# Side-chain swaps in a nanobody against a YabP family protein

The target is a YabP family protein from Caldicellulosiruptor, possibly a single domain of it.

Target sequence: MDERKNLKSKIHSVLIENREKITINGVDDVESFDENNIILVINDELLVIKGFDLRINKINTETGEVFIEGQIYSLEYGESPKKGLLSRLFK

The site has two parts: strands that mix hydrophobic and charged side chains, and a loop at the C-terminus. The binder is a 120-residue nanobody, numbered sequentially rather than by an antibody scheme.

Starting design: ELQLVESGGGLVQAGGSLTVSCAASGDVESIFVRGWSRQAPGKERELVAEIGVMGGTSLADTVKGRFTISRDNAKNTLYLQMNSLKPEDTAMYYCAARLIEGSGSSPPHWGQGTQVTVSG

Here is the predicted structure of the unmutated complex.
């Protein structure tokens, strides 16, 4: 029973409360965000969160937790990141 | 407010190695991505490397295999290890970060830069 050696595939979970708050575990990266779209990298896939007045309240870098508030419309898992991600610092 | 301070630049011979550092202070817990860019005289600024909030790295094709980006969480410090340096790597190297404050269309925070000069 050595659960620490199984962290290669991170456990990912999403808690949505009243469609106003999202707590997300197992996040590998923040790809981009604005008040209508938040795009996260999770286990080599993109998670796109769409909504209104979205904001990231907190990122816990030790646990991979991301805390989001706003009006939540949809969450969609999708394609692998196709580009090298080397564009987040520039628009 | 976020402050980024680069250090470690200097003069090095072609084929040599150099590490530049970037100490972050202030709103460091709001950082979602950080990295390095460089600007040579008369050229546009180009992105060299970035590291995401959870440690995933990306490097420009021009430096893959030669440069490594890393971080020290305890010191809030970002590093760029540069090996096999070429005269073409001569540039002002800037540390940059983006924060989760604002709309995501806000410009990144930049340091003042550290000069790397590769001779030979």

All structures and binding outcomes here are computed, not measured. Each variant is compared with its parent, the best design so far.

## 1. G to S at position 104

Q: G104, in the binder's CDR3, only grazes target F33. Does swapping it for S reduce affinity?

A: No, predicted affinity increases, and this variant becomes the parent. S104 packs against target S32 and F33 and hydrogen bonds to the F33 backbone, including through its own backbone. Binder S103 also reaches target D34. Fastening CDR3 to this strand probably outweighs the packing lost elsewhere.

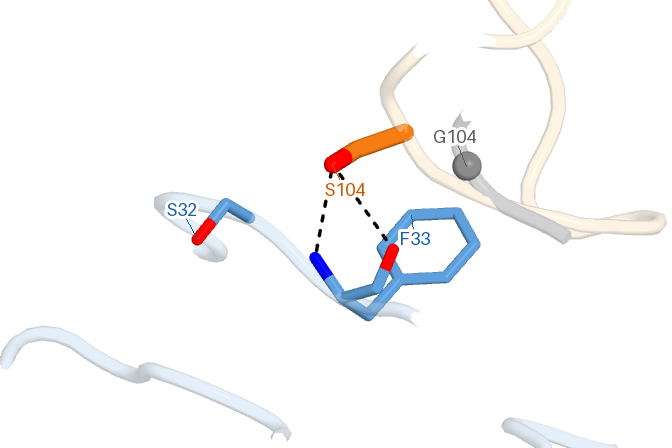
G to S at position 104 beside target S32 and F33, with the old side chain gray, the new one orange and target residues blue. Here and below, any dashes link polar atoms that lie close in one sampled model; the text counts only contacts that most of the models share.

## 2. E to L at position 50, R to W at position 98

Q: Binder E50 touches target L86, forms a salt bridge with R88 and hydrogen bonds to the L89 backbone. Binder R98 touches target L89 and bonds to the R88 and L89 backbones. How does the double variant compare with the parent?

A: It is predicted to bind more weakly. Both new side chains lie against the target loop, but those polar bonds disappear and the pose shifts. The lost E50 bonds are a plausible cause, though neither swap is isolated.

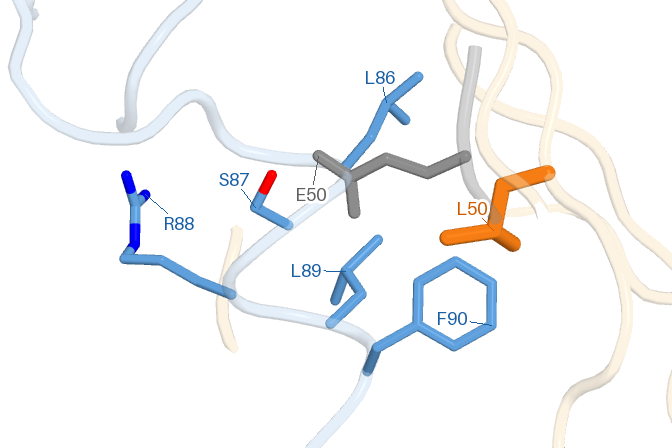
E to L at position 50, with target L86 through F90.

## 3. F to I at position 32, S to A at position 103

Q: Binder F32, in CDR1, rests on target V30 and F33, and binder S103 on target D34. Is this variant an upgrade or a downgrade?

A: A predicted downgrade. Both positions keep their partners and I32 adds target I59, but binder S104 stops packing against target F33. Position 32 may prefer an aromatic ring, although the other swap could also contribute.

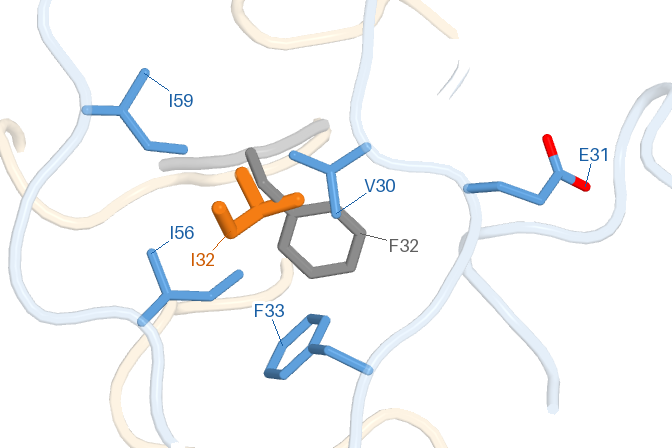
F to I at position 32, near target V30, F33 and I59.

## 4. L to V at position 59, G to L at position 102

Q: Binder L59, in CDR2, scarcely meets target L86, and binder G102, in CDR3, just brushes target F33. Would these swaps help or hurt?

A: They hurt, in the model. Both positions remain marginal, so their own contacts do not explain the result. Binder E50 loses its hydrogen bond to the target L89 backbone, suggesting an indirect effect.

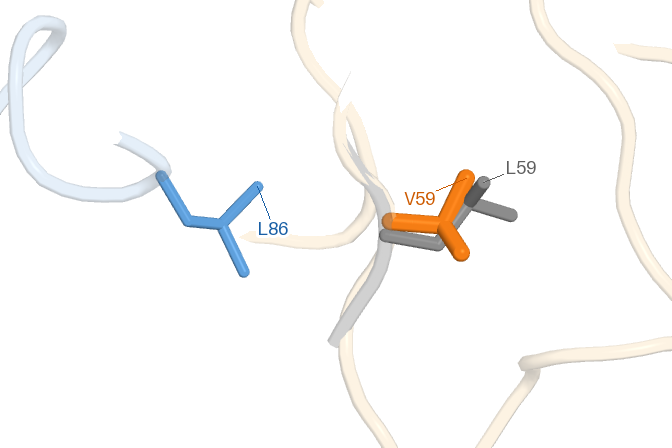
L to V at position 59, with target L86.

## 5. F to W at position 32, R to Q at position 34

Q: In CDR1, F32 sits against target V30 and F33, while binder R34 hardly reaches target L89. With both swaps, would the binder hold on more firmly?

A: Yes, a firmer hold is predicted, and both carry forward. W32 keeps the old partners, adds target R88 and hydrogen bonds to the V30 backbone. Binder Q34 stays peripheral. Tryptophan's broader ring and NH donor offer a likely reason, but the swaps are not tested separately.

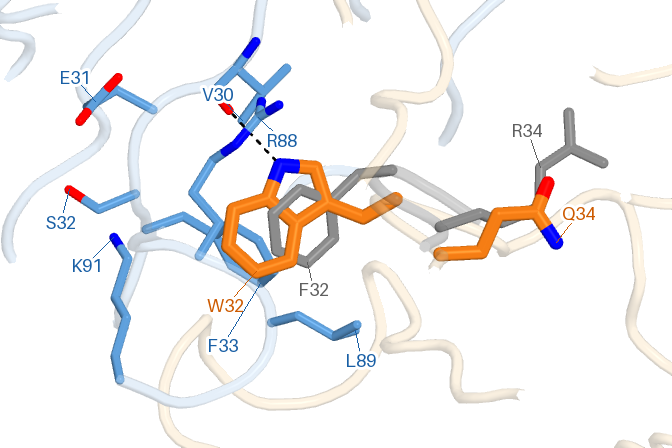
F to W at position 32 and R to Q at position 34, near target V30, F33, R88 and L89.

## 6. M to F at position 54

Q: Binder M54, in CDR2, lies against target V27, D28, D29 and I59. Does F here reduce affinity?

A: No, computed affinity seems steady, and the parent stays. The ring keeps those partners and adds target G64 and V66. Methionine may already cover this patch adequately, leaving little to gain from extra contact.

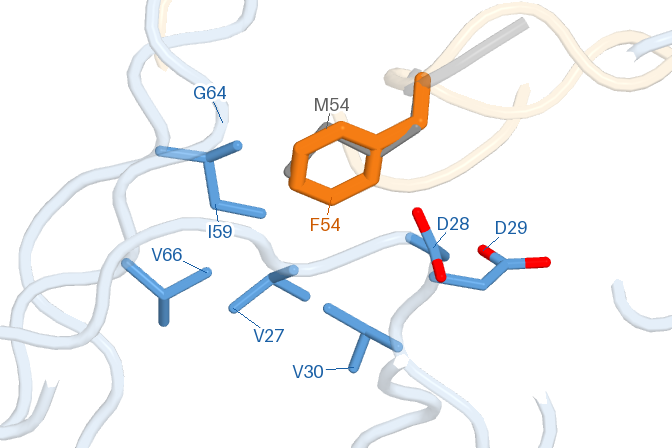
M to F at position 54, near target V27, D28, I59, G64 and V66.

## 7. R to G at position 98

Q: Binder R98, in CDR3, packs against target L89 and hydrogen bonds to the R88 and L89 backbones. How does the G variant compare with the parent?

A: It is predicted to bind more tightly and becomes the parent. G98 makes little contact, but binder E50 now packs against target R88, and binder G56 gains a backbone hydrogen bond to that residue. Removing a bulky, positive side chain may let the target's basic loop settle better.

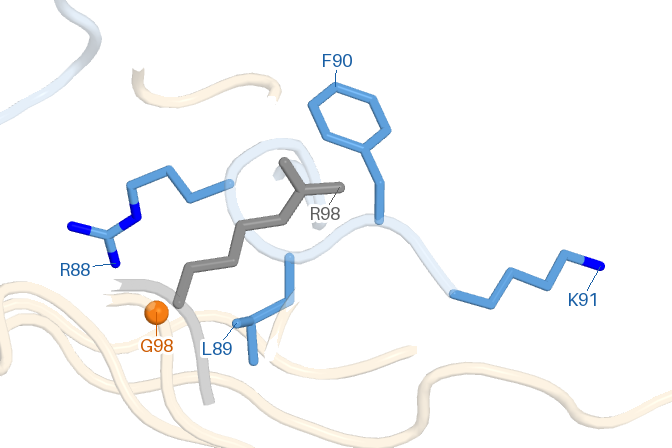
R to G at position 98, with target R88 through K91.

## 8. G to K at position 102, S to F at position 104

Q: Binder G102 skims target F33, while binder S104 contacts target S32 and F33 and bonds to the F33 backbone. Is this pair of swaps an upgrade or a downgrade?

A: A large predicted downgrade. F104 lies against target E35 instead, without the hydrogen bonds, and binder K102 only grazes target R55. The ring probably cannot fit where serine holds the strand, though the lysine may share the blame.

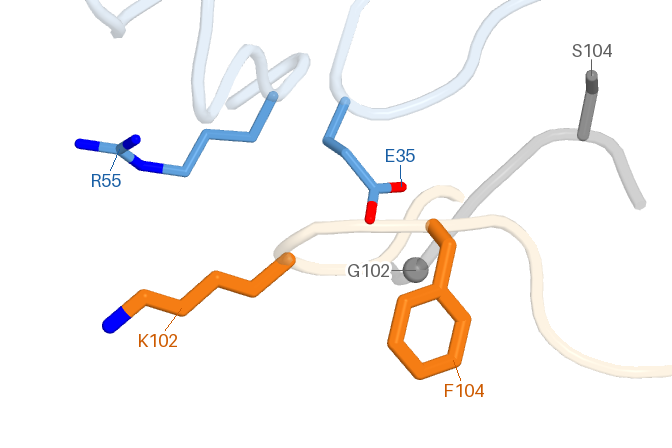
S to F at position 104 and G to K at position 102, with target E35 and R55 and the old binder laid onto the new pose.

## 9. V to S at position 53, A to L at position 96, S to L at position 103

Q: Binder V53 touches target I59 and T61, binder A96 touches target L89, and binder S103 touches target D34. Would these swaps help or hurt?

A: Neither, really, by prediction, so none is kept. S53 largely withdraws, while L96 adds target F90 and L103 adds target E35. Gains and losses may cancel, or each may matter little.

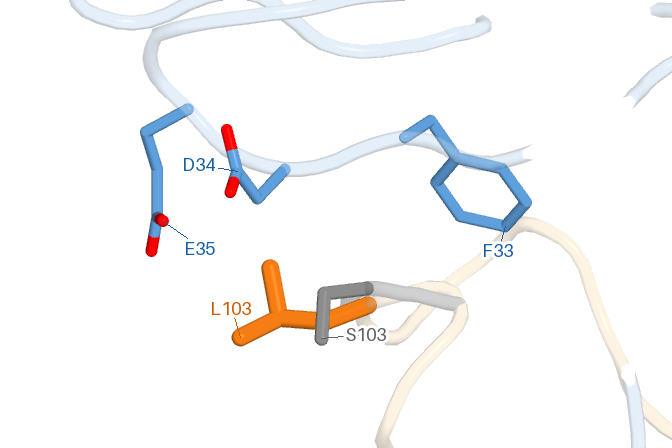
S to L at position 103, with target F33, D34 and E35.

## 10. Q to G at position 34, I to W at position 100

Q: Binder Q34 brushes target L89, and binder I100, in CDR3, nestles against target I56 and I59. Would this variant hold on more firmly?

A: No, the modelled hold is weaker. G34 remains peripheral. W100 adds target V30 and F33, but binder V53 loses target I59. The large ring may crowd the neighbouring packing.

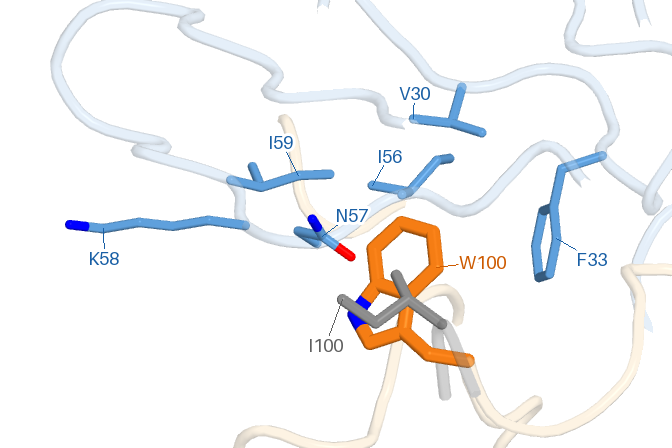
I to W at position 100, near target V30, F33, I56 and I59.

## 11. I to W at position 100, S to D at position 103

Q: Binder I100 contacts target I56 and I59, and binder S103 contacts target D34. Do these swaps reduce affinity?

A: Yes, predicted affinity decreases. W100 again spreads onto target V30 and F33 as binder V53 loses target I59. The repeated pattern points toward tryptophan, although it is never tested alone. Binder D103 touches target F33 and D34, and the latter's like charge may repel it.

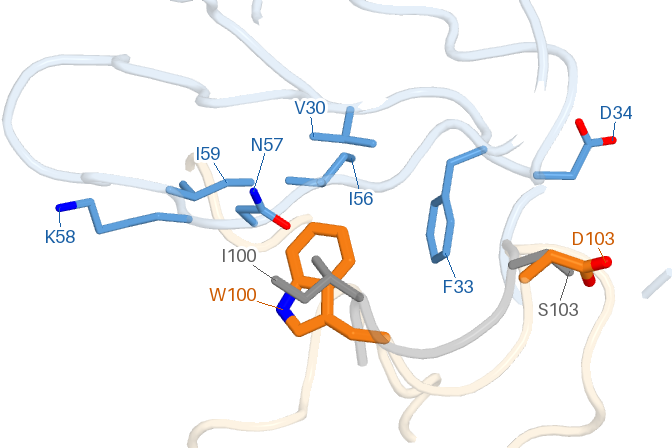
I to W at position 100 and S to D at position 103, near target V30, F33, D34, I56 and I59.

## 12. G to E at position 56

Q: Binder G56, in CDR2, makes a backbone hydrogen bond to target R88. How does the E variant compare with the parent?

A: It is expected to bind much as the parent does and is not kept. E56 trades that bond for packing against target D29. The exchange appears even, despite bringing two acidic residues together.

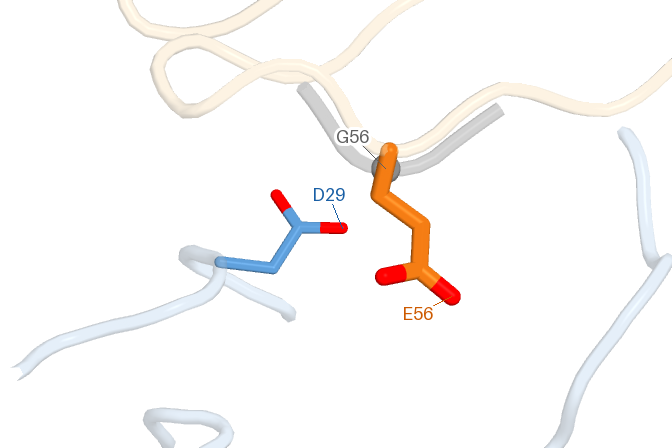
G to E at position 56, with target D29.

## 13. W to E at position 32, M to H at position 54

Q: Binder W32 covers target V30, F33 and R88. Binder M54 covers target V27, D28, D29, I59 and G64. Is replacing both an upgrade or a downgrade?

A: A large predicted downgrade. The binder cannot be placed reliably, so its new contacts are unknown. Putting polar groups on two hydrophobic patches with acidic neighbours plausibly undermines the interface.

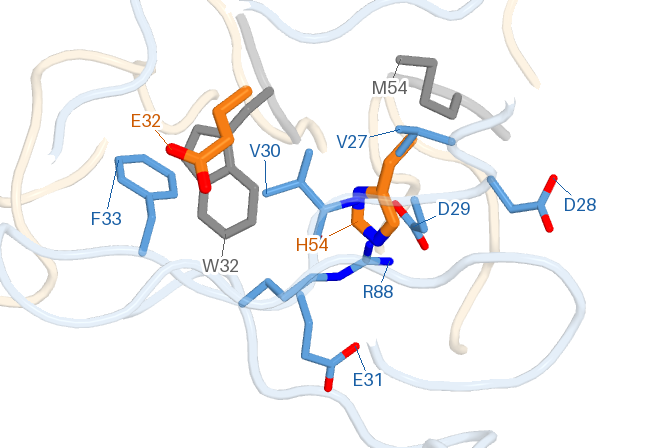
M to H at position 54 and W to E at position 32, laid onto the earlier design's pose near target V27 through E31, F33 and R88.

## 14. M to N at position 54, S to F at position 103

Q: Binder M54 spans target V27 through D29, I59 and G64, while binder S103 meets target D34. Would these swaps help or hurt?

A: They hurt predicted binding badly. N54 hydrogen bonds to target D28 but loses every other partner, and F103 touches target D34 and E35. Leucine at 103 makes the same contacts in variant 9 without net harm, so lost hydrophobic packing at 54 is the likelier cause.

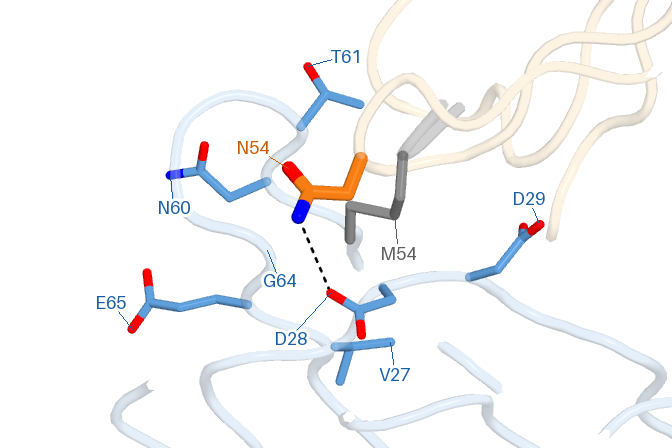
M to N at position 54, near target V27, D28, D29 and G64.

## 15. V to I at position 53

Q: Binder V53, in CDR2, leans on target I59 and T61. With I there, would the binder hold on more firmly?

A: No, about as firmly as before in the model, so the parent stays. I53 has the same partners, and its extra carbon apparently finds nothing new to cover.

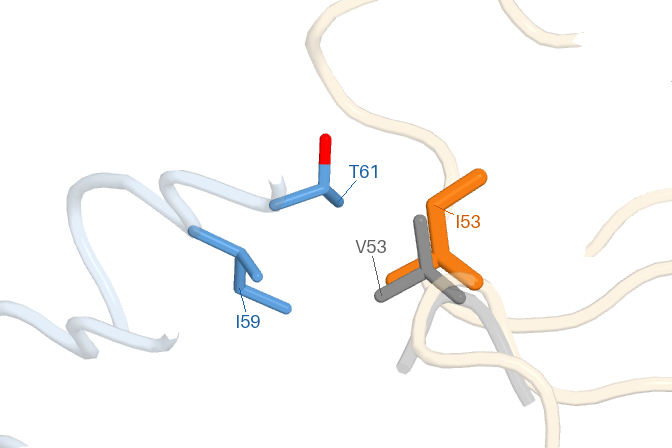
V to I at position 53, with target I59 and T61.

## 16. M to F at position 54, G to A at position 56, S to V at position 58

Q: Binder M54 contacts target V27 through D29, I59 and G64, and binder G56 bonds to target R88. Binder S58 touches target L86 and bonds to the L85 backbone. Do these CDR2 swaps reduce affinity?

A: No, computed affinity increases, and all three carry forward. F54 adds target V66, A56 takes over target D29, and V58 packs along target G84, L85 and L86. Broader packing seems to outweigh the lost hydrogen bonds. F54 alone is neutral in an earlier parent, so the gain may depend on its companions.

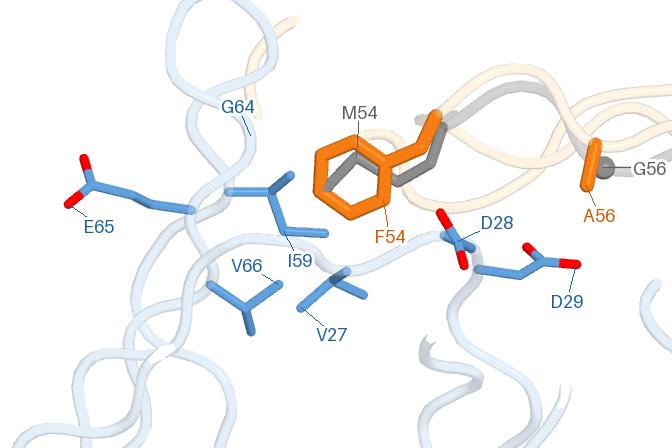
M to F at position 54 and G to A at position 56, near target V27, D29, I59 and V66.

## 17. S to R at position 105

Q: Binder S105, in CDR3, makes only glancing contact with target K91. How does the R variant compare with the parent?

A: Its predicted binding is about the same, and it is set aside. R105 finds no consistent partner and probably faces solvent.

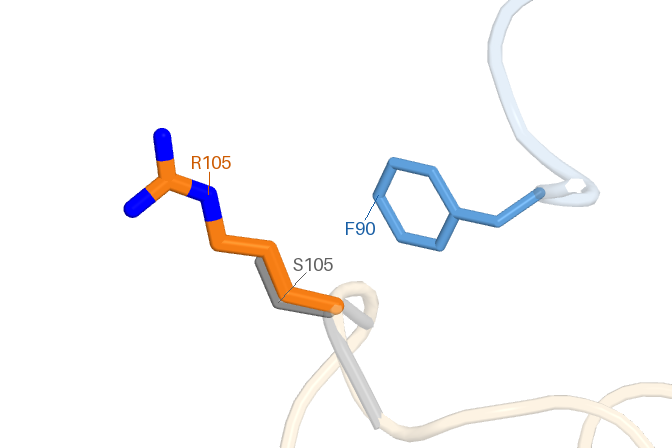
S to R at position 105, with target F90.

## 18. V to I at position 58

Q: Binder V58 lies along target G84, L85 and L86. Is I here an upgrade or a downgrade?

A: Neither; the prediction is a sideways move, so V58 stays. I58 keeps only target L85. Binder L47 loses target L86 and L89, while binder E50 gains a hydrogen bond to target S87. The loop seems to adjust without net benefit.

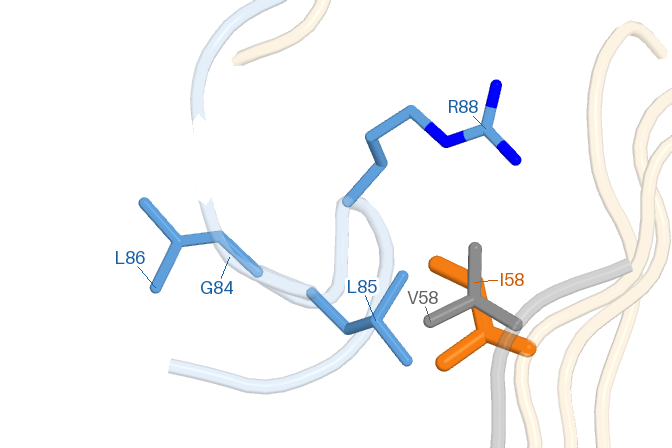
V to I at position 58, with target G84, L85, L86 and R88.

## 19. P to R at position 107

Q: Binder P107, in CDR3, just reaches target K91. Would R here help or hurt?

A: Neither, really, in the model, and the parent stands. R107 also only skims target K91, so this position is probably too peripheral for its charge to matter much.

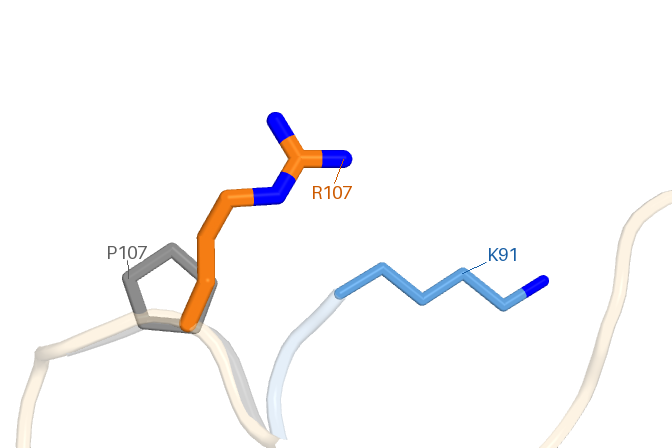
P to R at position 107, with target K91.

## What this target wants from a binder

Variant 16 is the best overall, with far better predicted binding than the start and a confidently modelled interface. It carries W32, Q34, F54, A56, V58, G98 and S104.

Final design: ELQLVESGGGLVQAGGSLTVSCAASGDVESIWVQGWSRQAPGKERELVAEIGVFGATVLADTVKGRFTISRDNAKNTLYLQMNSLKPEDTAMYYCAAGLIEGSSSSPPHWGQGTQVTVSG

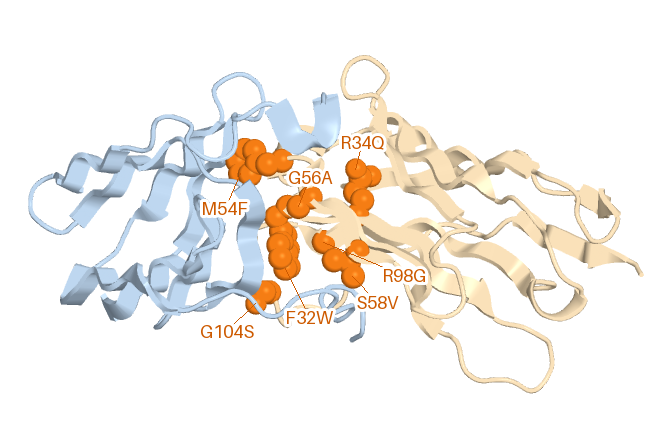
The whole final complex, with the target pale blue, the binder pale orange and side chains that differ from the start as orange spheres.

Against the strands, the predictions favor hydrophobic side chains of suitable size. Binder W32 covers target V30 and F33, M or F at binder position 54 covers target V27 and I59, and binder I100 meets target I56, K58 and I59. Serine at binder position 104 hydrogen bonds to the target F33 backbone.

Against the loop, they favor keeping binder E50, which pairs with target R88 and bonds to the loop's backbone. Around it, binder V33, L47, A96 and V or I at 58 supply nonpolar packing, while glycine is preferred to arginine at 98.

The predictions disfavor variants with polar residues at binder positions 32 or 54, leucine at 50, tryptophan at 100 or a bulky ring at 104, though all of this evidence comes from paired swaps. Arginine at the peripheral positions 105 and 107 brings no predicted gain.